The target is the RQC P-site tRNA stabilizing factor from Helicobacter: MRIDKFLQSVGLVKRRVLATDMCNVGAVWLNGSCAKASKEVKAGDTISLHYLKGIEEYTILQIPALKNVPRKDTHLYIAPKTKE

The starting antibody Fv, numbered sequentially along each chain: VH: EVQLVESGGGLVQPGGSLRLSCAASGFTFYLSNMNWVRQAPGKGLEWVGEIRDRINGYTTHYAESVKGRFTISRDDSKNSLYLQMNSLKTEDTAVYYCARDQFRFVGGRLRQSESGPWGQGTTVTVSS VL: DIVMTQTPLSLSVTPGQPASISCKSSQSLLNPHGTIFLNWVLQKPGQSPQRLIYEASNRASGVPDRFSGSGSGTDFTLKISRVEAEDVGVYYCMQGVGKTTFGQGTKLEIK

This is the structural model for those sequences.
């Protein structure tokens, strides 16, 4: 699954076009490397989202089959990383 | 070739309203944070407020001196920034500038783009 | 709010001599990404402001290399190695992520 579709599917980004915009400004990182919107993701990958306010990091647990994951189920697909 | 052109200034009575516009060109407007800055006659620069880009949800922030009276908006389809000024006071008399700021992540570091020029300004006079 | 304090507020310089302007912030300007969003802006007489320095030390396009910025944390300096007549105006430091604030300005004049 493309990273832009994944981000929208799991609700980390509201619309796919916004996920693409984030990739274009270098705000989306996959396993420590800047990711193009077309980059494919898999279970075990680490995504870092760079905002002006800070960095949000997530581990991909599994790839959704659904176009849009219900909000109650997002914990099945992503786990946020806790900063110490 | 970045250009910012303010318009809509003029003479208005205290308590009145005025709407300023800023026409933008030469950069990707929807990925830029936009600001209003003013300068009262003989005074320094004062930040009025900002509106953030599409990625940052178009959030707005205002100086305390204008909060509740001024509203910043944008139309990304027209590359335009707006300032709606209500309940104007004599202390709002100033030249009003629009300014852009844009951020990108390069090599994992947040970099401010060489933010482009300020506009030429538009003058607002609030007087009886 | 972050307060930006400039010194001096006025500076009179003989052409060819150096000039230095200090800017102090009430709190660190280092953002979570390790970047400092301190800018220096010049307003020449009768003109709109123009950016000289961004990220504390980077010259904007078209700015002569006699202008240099330095500093970190809360203490920042703009230096002009040799002042020229065209450098006359008011210099502002500004910090800008979220609520932007300006220093009071430093008026540079030629003796």
């Amino acid at each position: 699954m493309r990273i832009d579709k994944f981000l929208q599917s799991v609700g980390l980004v509201k619309r796919r076009v916004l996920a693409t915009d984030m990739c274009n400004v270098g705000a989306v990182w996959l396993n420590g490397s800047c990711a193009k919107a077309s980059k494919e993701v898999k279970a075990g990958d680490t995504i870092s989202l760079h905002y002006l306010k800070g960095i949000e990091e997530y581990t991909i647990l599994q790839i959704p089959a659904l176009k849009n994951v219900p909000r109650k189920d997002t914990h099945l697909y992503i786990a946020p990383k806790t900063k110490e | 070739e970045v250009q910012l052109v303010e318009s809509g200034g003029g003479l208005v009575q205290p308590g009145g309203s005025l709407r300023l516009s800023c026409a933008a060109s030469g950069f990707t407007f929807y990925l830029s944070n936009m600001n209003w800055v003013r300068q009262a006659p003989g005074k320094g620069l004062e930040w009025v407020g900002e509106i953030r880009d599409r990625i940052n949800g178009y959030t707005t922030h205002y100086a305390e001196s204008v909060k509740g009276r001024f509203t910043i908006s944008r139309d990304d389809s027209k590359n335009s920034l707006y300032l709606q000024m209500n309940s104007l006071k004599t202390e709002d008399t100033a030249v009003y500038y629009c300014a852009r700021d844009q951020f990108r992540f390069v090599g994992g570091r947040l970099r401010q783009s060489e933010s482009g020029p300020w506009g030429q300004g538009t003058t607002v006079t609030v007087s009886s | 709010d972050i307060v930006m304090t400039q010194t001096p507020l006025s500076l009179s310089v003989t052409p060819g001599q150096p000039a230095s302007i200090s800017c102090k912030s009430s709190q660190s300007l280092l953002n979570p990404h390790g970047t400092i969003f301190l800018n220096w802006v010049l307003q020449k007489p009768g003109q709109s402001p123009q950016r000289l320095i961004y990220e504390a030390s980077n010259r904007a396009s078209g700015v002569p290399d006699r202008f240099s910025g330095s500093g970190s944390g809360t203490d920042f300096t703009l230096k002009i190695s040799r002042v020229e007549a065209e450098d006359v105006g008011v210099y502002y430091c500004m910090q800008g992520v979220g609520k932007t604030t300006f220093g009071q300005g430093t008026k540079l004049e030629i003796k």

All structures and binding effects here are computed estimates that still need experimental confirmation.

## VH L31F

This substitution swaps a CDR-H1 leucine for a larger, aromatic side chain. The starting Fv, our first baseline, cannot be placed reliably on the target, so what L31 touches is unknown. The mutant ranks lower. Its placement is also uncertain, leaving no contacts to explain the drop.

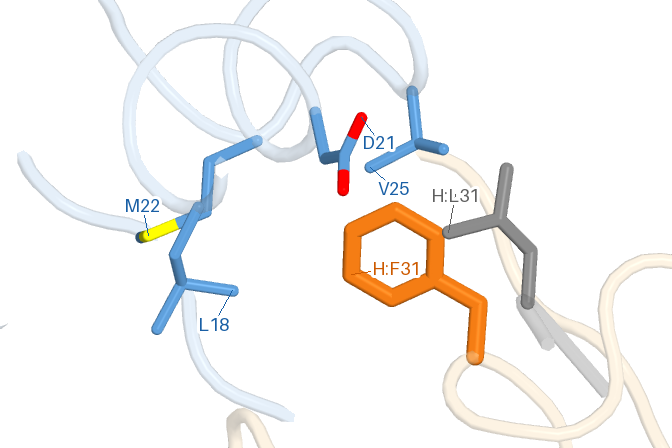
VH L31F with target L18, D21, M22 and V25, showing the old side chain in gray, the new one in orange and target residues in blue. Dashes in these pictures mark polar contacts in a single prediction; the text follows the consensus of the predictions, so the two can differ.

## VH G108R

A CDR-H3 glycine with no assignable contacts becomes a long, positively charged arginine. Predicted binding is essentially unchanged. No dependable binding mode emerges, and the baseline keeps its glycine.

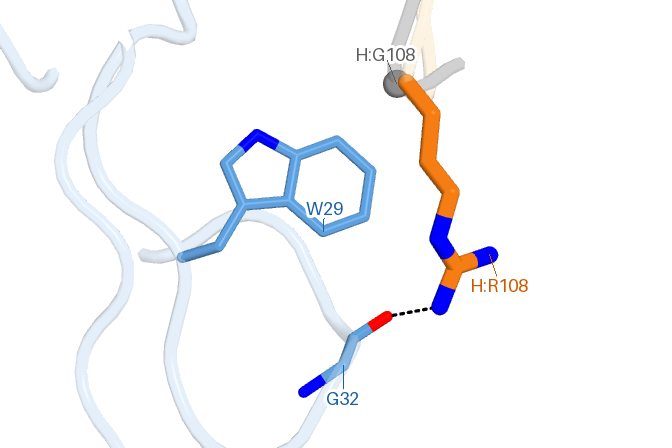
VH G108R with target W29 and G32.

## VH G108Y + VH L110M

The same glycine becomes tyrosine, while a nearby CDR-H3 leucine becomes the more flexible methionine. Neither original residue has known partners. The calculation disfavors the pair. The complex remains ill defined, and neither substitution can be blamed individually.

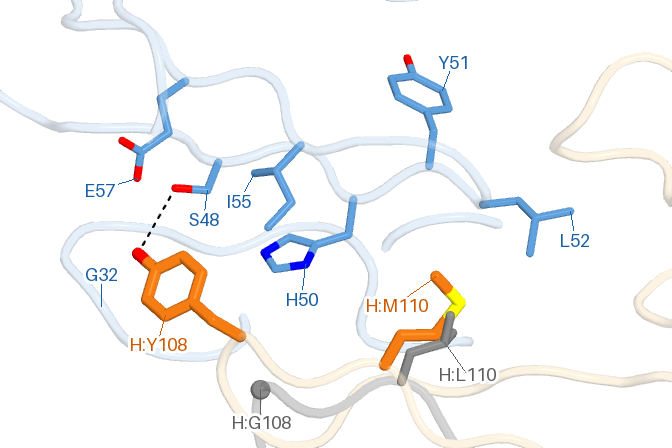
VH G108Y + VH L110M with target G32, S48, H50, Y51, L52, I55 and E57.

## VH L31V

Back in CDR-H1, L31, whose contacts are still unknown, is shortened to valine. This is expected to hurt. Leucine thus outranks both a larger and a smaller hydrophobic residue, though there is no trustworthy geometry to say why.

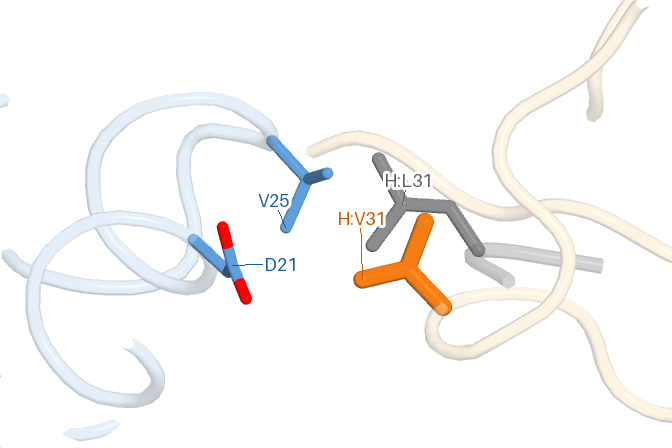
VH L31V with target D21 and V25.

## VL P32D

In CDR-L1, a proline with no established contacts gives way to aspartate, freeing the backbone and adding negative charge. The substitution is predicted to be tolerated, with no clear gain. The Fv's placement stays unresolved, so the starting sequence remains the baseline.

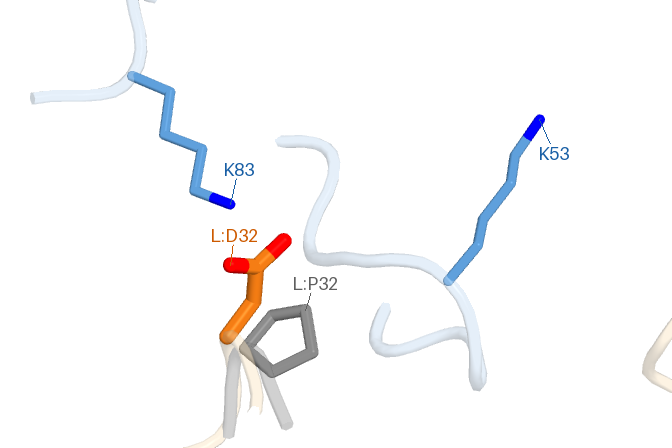
VL P32D with target K53 and K83.

## VH F103V + VH F105L

Two CDR-H3 phenylalanines, their partners undetermined, become smaller aliphatic residues. Predicted binding is weaker. Losing aromatic surface may matter, but no reliable model supports that guess or separates the two effects.

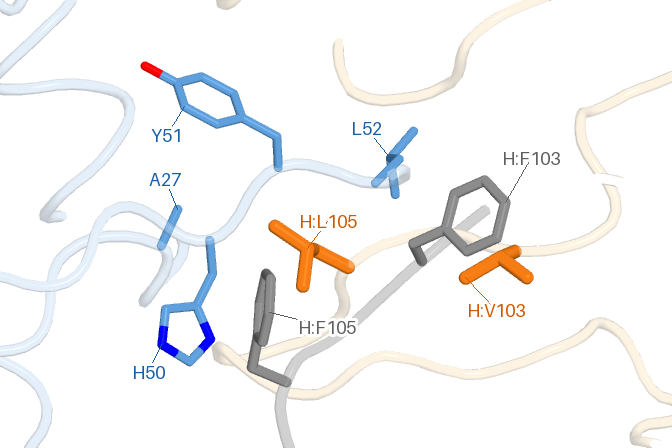
VH F103V + VH F105L with target A27, H50, Y51 and L52, the old binder superimposed on the new pose.

## VL H33Y + VL F37L

These CDR-L1 substitutions replace histidine with tyrosine and phenylalanine with leucine, again with no known contacts beforehand. The mutant ranks higher and becomes the baseline.

A credible binding mode now appears. VL Y33 lies against target H50, Y51, G54 and I55 and hydrogen-bonds to the backbone of Y51 and G54, while VL L37 makes no consistent target contact. Tyrosine plausibly suits this strand region by combining a broad ring with a hydroxyl, although an indirect contribution from VL F37L cannot be excluded.

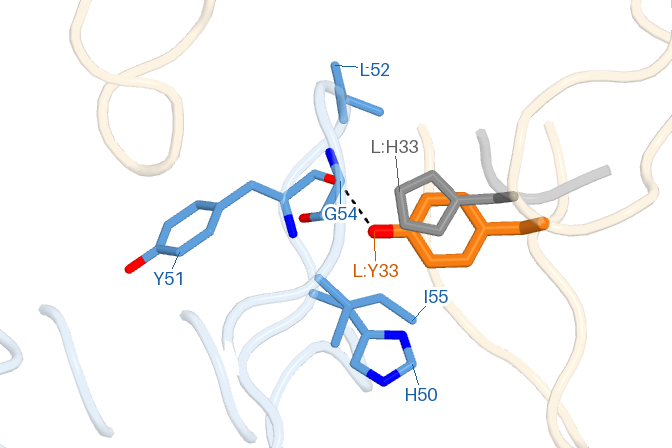
VL H33Y with target H50, Y51, L52, G54 and I55.

## VL Y33E

Glutamate replaces the new tyrosine, which covers target H50, Y51, G54 and I55. The change is predicted to be damaging, and tyrosine stays. The complex loses its defined arrangement, probably because a flexible, charged side chain offers neither the ring's packing surface nor its hydroxyl donor.

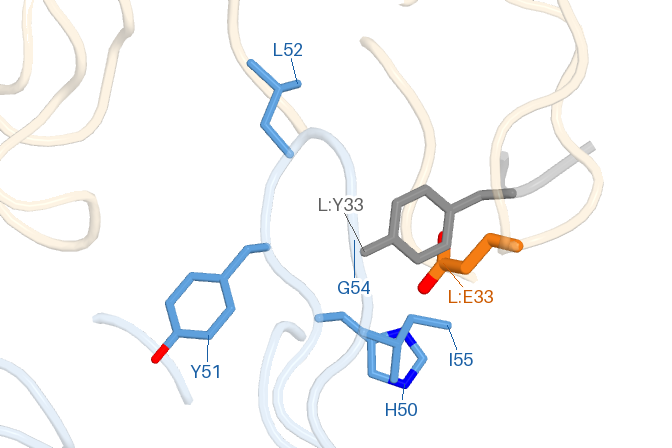
VL Y33E with target H50, Y51, L52, G54 and I55.

## VH I55Q

VH I55 in CDR-H2 nestles against target D21 and M22 on a helix and Y51 on a strand. With glutamine there, predicted binding is much weaker. The mutant cannot be positioned reliably. A polar amide is likely a poor substitute for a branched hydrocarbon beside methionine and an aromatic ring.

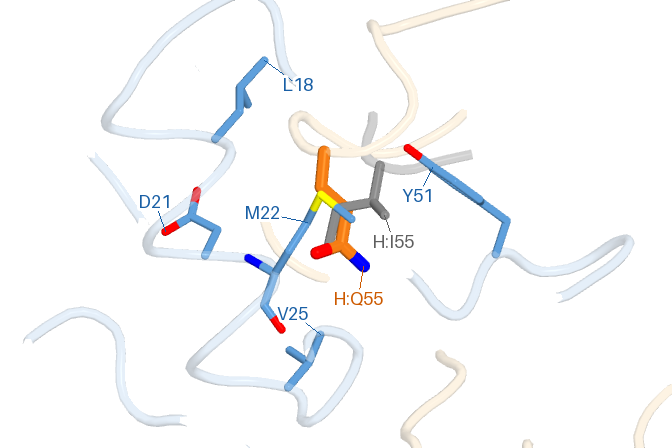
VH I55Q with target L18, D21, M22, V25 and Y51.

## VH N33V

This CDR-H1 asparagine only grazes target L52, and its replacement, valine, is similar in size but nonpolar. The calculation strongly favors the mutant, making it the new baseline. Valine also just brushes L52, so direct contacts do not explain the gain. It may support the neighboring loops or give that leucine less polar surroundings.

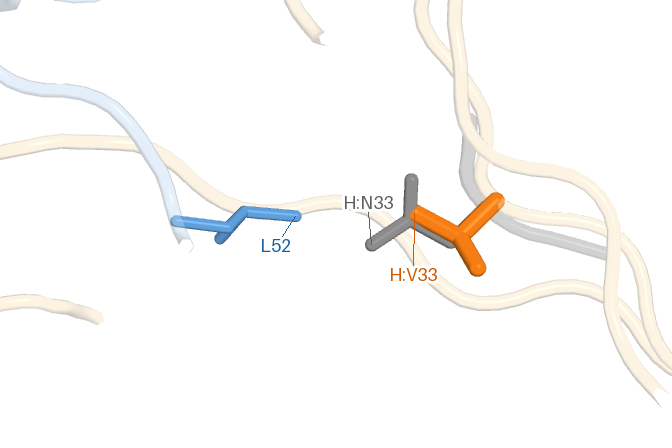
VH N33V with target L52.

## VH I55Y + VH G108S

Tyrosine replaces the isoleucine resting on target D21, M22 and Y51, and serine replaces a glycine that skims target W29. Together they rank far lower.

VH Y55 contacts target M22, V25, A27 and Y51, while VH S108 stays marginal. VH L31 gains contact with target V25, but VH Y30 loses its hydrogen bond to target D21, and VH R54 approaches the similarly positive target R15. The bulky ring may shift the interface, though the serine's share is not isolated.

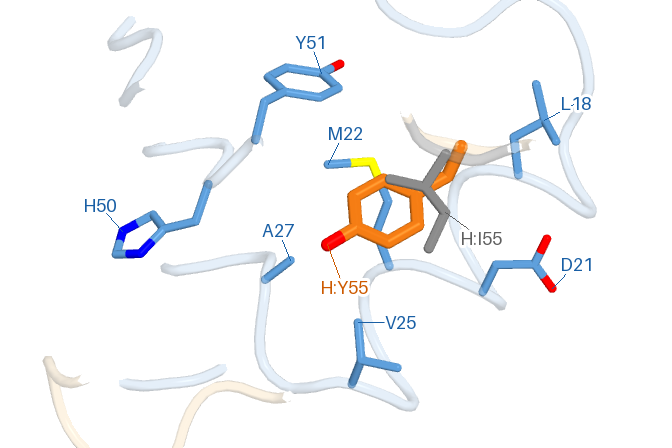
VH I55Y with target L18, D21, M22, V25, A27, H50 and Y51.

## VH D53N

VH D53 in CDR-H2 has only a glancing contact with target L52. Asparagine keeps its shape and removes its charge. This is expected to hurt badly, and no reliable complex remains. So slight a contact cannot account for that; perhaps the carboxylate organizes its own loop, where it sits between two arginines.

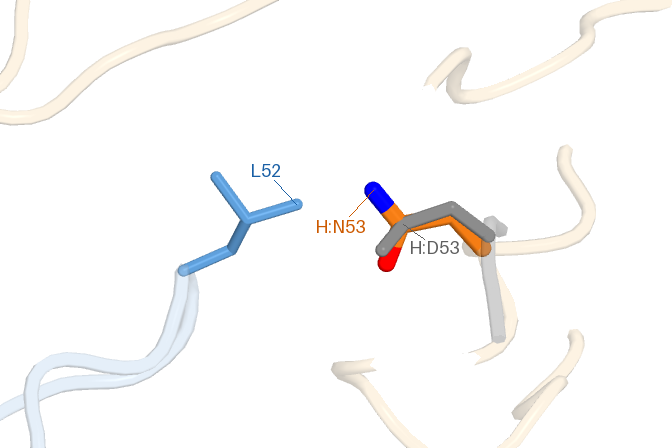
VH D53N with target L52.

## VL Y33L

Leucine takes the place of the tyrosine that spans target H50, Y51, G54 and I55 and bonds to the backbone there. The mutant ranks below the baseline. VL L33 reaches only target L52 and I55 and forms neither hydrogen bond, suggesting that hydrophobicity alone is insufficient here.

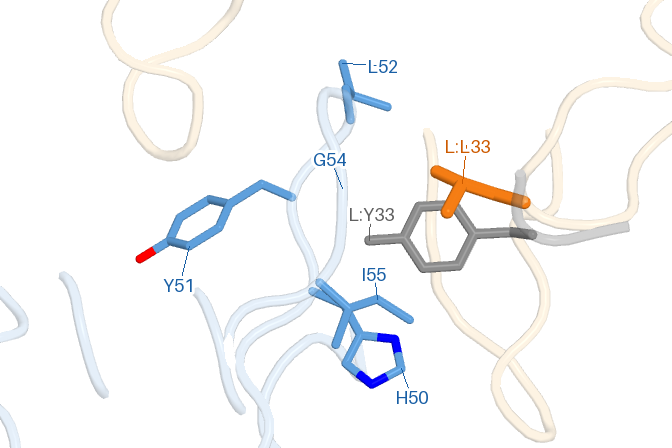
VL Y33L with target H50, Y51, L52, G54 and I55.

## VH N56V

VH N56 in CDR-H2 leans on target L52 and hydrogen-bonds to its backbone. Substituting valine is predicted to be severely damaging. The binding mode becomes uncertain, plausibly because valine's side chain cannot supply that bond. Compare VH N33V: the same exchange is favored where the asparagine makes no hydrogen bond to the target.

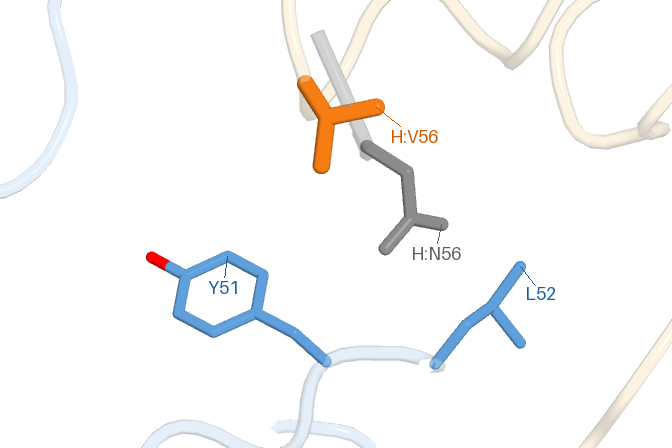
VH N56V with target Y51 and L52.

## VH L110Y

A CDR-H3 leucine in contact with target L52 is enlarged to tyrosine. The calculation strongly disfavors it.

The ring still meets L52, but two hydrogen bonds disappear: VH Y30 to target D21, and the backbone link from VH F105 to target V25. VH F105 replaces VH R104 in packing against V25, and VH R52 comes close to the positive target K53. The extra bulk seems to disturb the fit well beyond its own site.

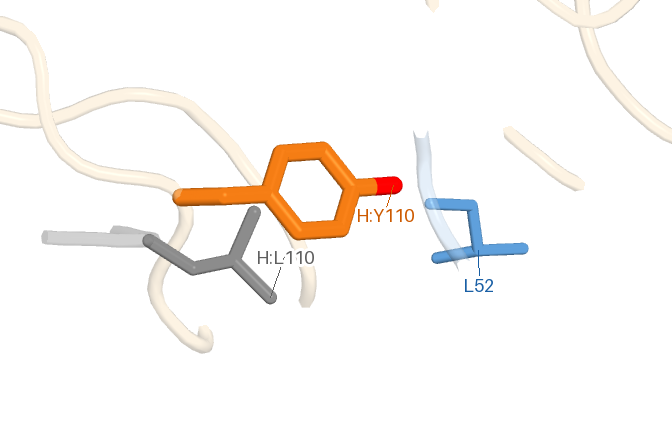
VH L110Y with target L52.

## VH Y30R

VH Y30 in CDR-H1 touches target D21 and hydrogen-bonds to it. Arginine here is predicted to be advantageous and joins the baseline.

VH R30 forms a salt bridge with D21, and this charge pairing is the likely source of the gain. VH L31 also picks up target V25. There is an apparent cost, as VH R54 gives up its own salt bridge with D21 and sits near target R15.

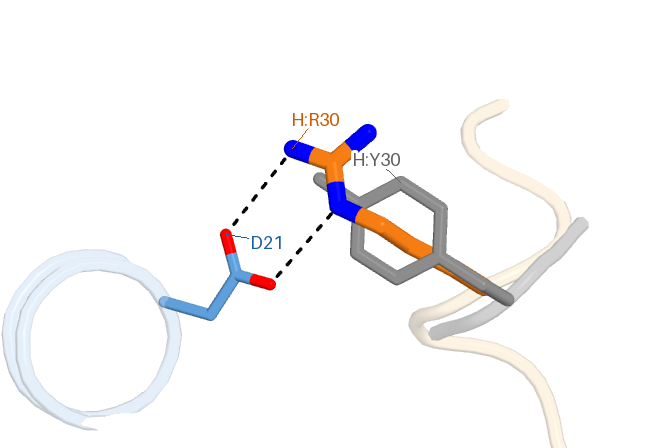
VH Y30R with target D21.

## VH L31H + VL Y33H

Histidine replaces both VH L31, which contacts target D21 and V25, and VL Y33, which lies across target H50, Y51, G54 and I55 and now bonds to the backbone of the latter three. Predicted binding is far weaker, so neither substitution is kept.

VH H31 retains only V25. VL H33 still touches H50, G54 and I55 but keeps just the hydrogen bond to Y51. VH R54 leaves target R15 and regains its D21 salt bridge, while VH I55 loses target L18. Reduced packing and hydrogen bonding probably outweigh the recovered bridge, though the two substitutions cannot be disentangled.

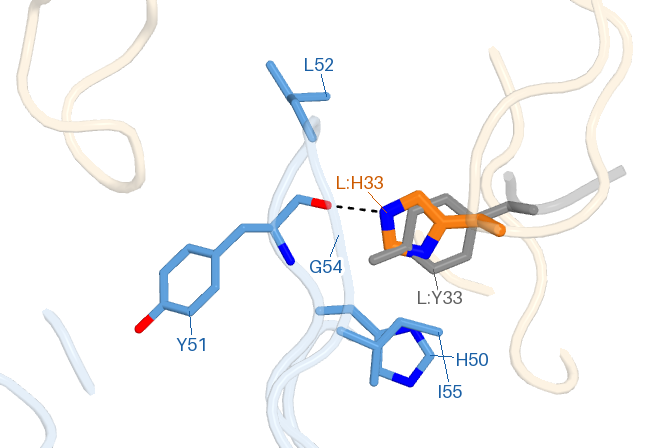
VL Y33H with target H50, Y51, L52, G54 and I55.

## What the predictions favor

The best design carries VH Y30R + VH N33V + VL H33Y + VL F37L. It ranks far above the start, and its interface is modelled with moderate confidence.

Its sequence: VH: EVQLVESGGGLVQPGGSLRLSCAASGFTFRLSVMNWVRQAPGKGLEWVGEIRDRINGYTTHYAESVKGRFTISRDDSKNSLYLQMNSLKTEDTAVYYCARDQFRFVGGRLRQSESGPWGQGTTVTVSS VL: DIVMTQTPLSLSVTPGQPASISCKSSQSLLNPYGTILLNWVLQKPGQSPQRLIYEASNRASGVPDRFSGSGSGTDFTLKISRVEAEDVGVYYCMQGVGKTTFGQGTKLEIK

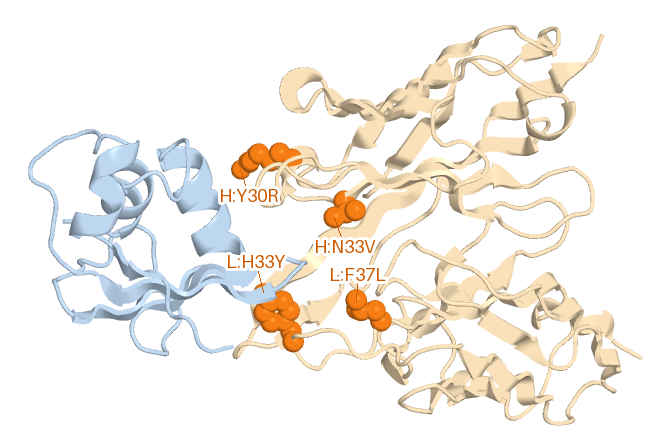
The whole final complex, with the target pale blue, the binder pale orange and side chains that differ from the start as orange spheres.

Along the target's 50–55 segment, the predictions favor close packing combined with hydrogen bonds to the backbone. That means tyrosine at VL 33, ahead of leucine or glutamate, and asparagine at VH 56. Target L52 is also flanked by VH R52, F103 and L110. At its fringe, valine at VH 33 and aspartate at VH 53 are strongly preferred to asparagine despite minimal contact.

On the helical side, the calculation favors a positive partner for target D21 at VH 30 and aliphatic packing from VH L31 and I55. VH R104 and F105 add hydrogen bonds to the backbone of target N24 and V25, respectively.

The changes to avoid, by these predictions, are a polar side chain at VH 55, loss of hydrogen bonds to the target backbone, and shrinking VH F103 and F105 together. Extra bulk is also risky: tyrosine at VH 110, or at VH 55 alongside VH G108S, keeps local contacts but is expected to weaken the interface as a whole.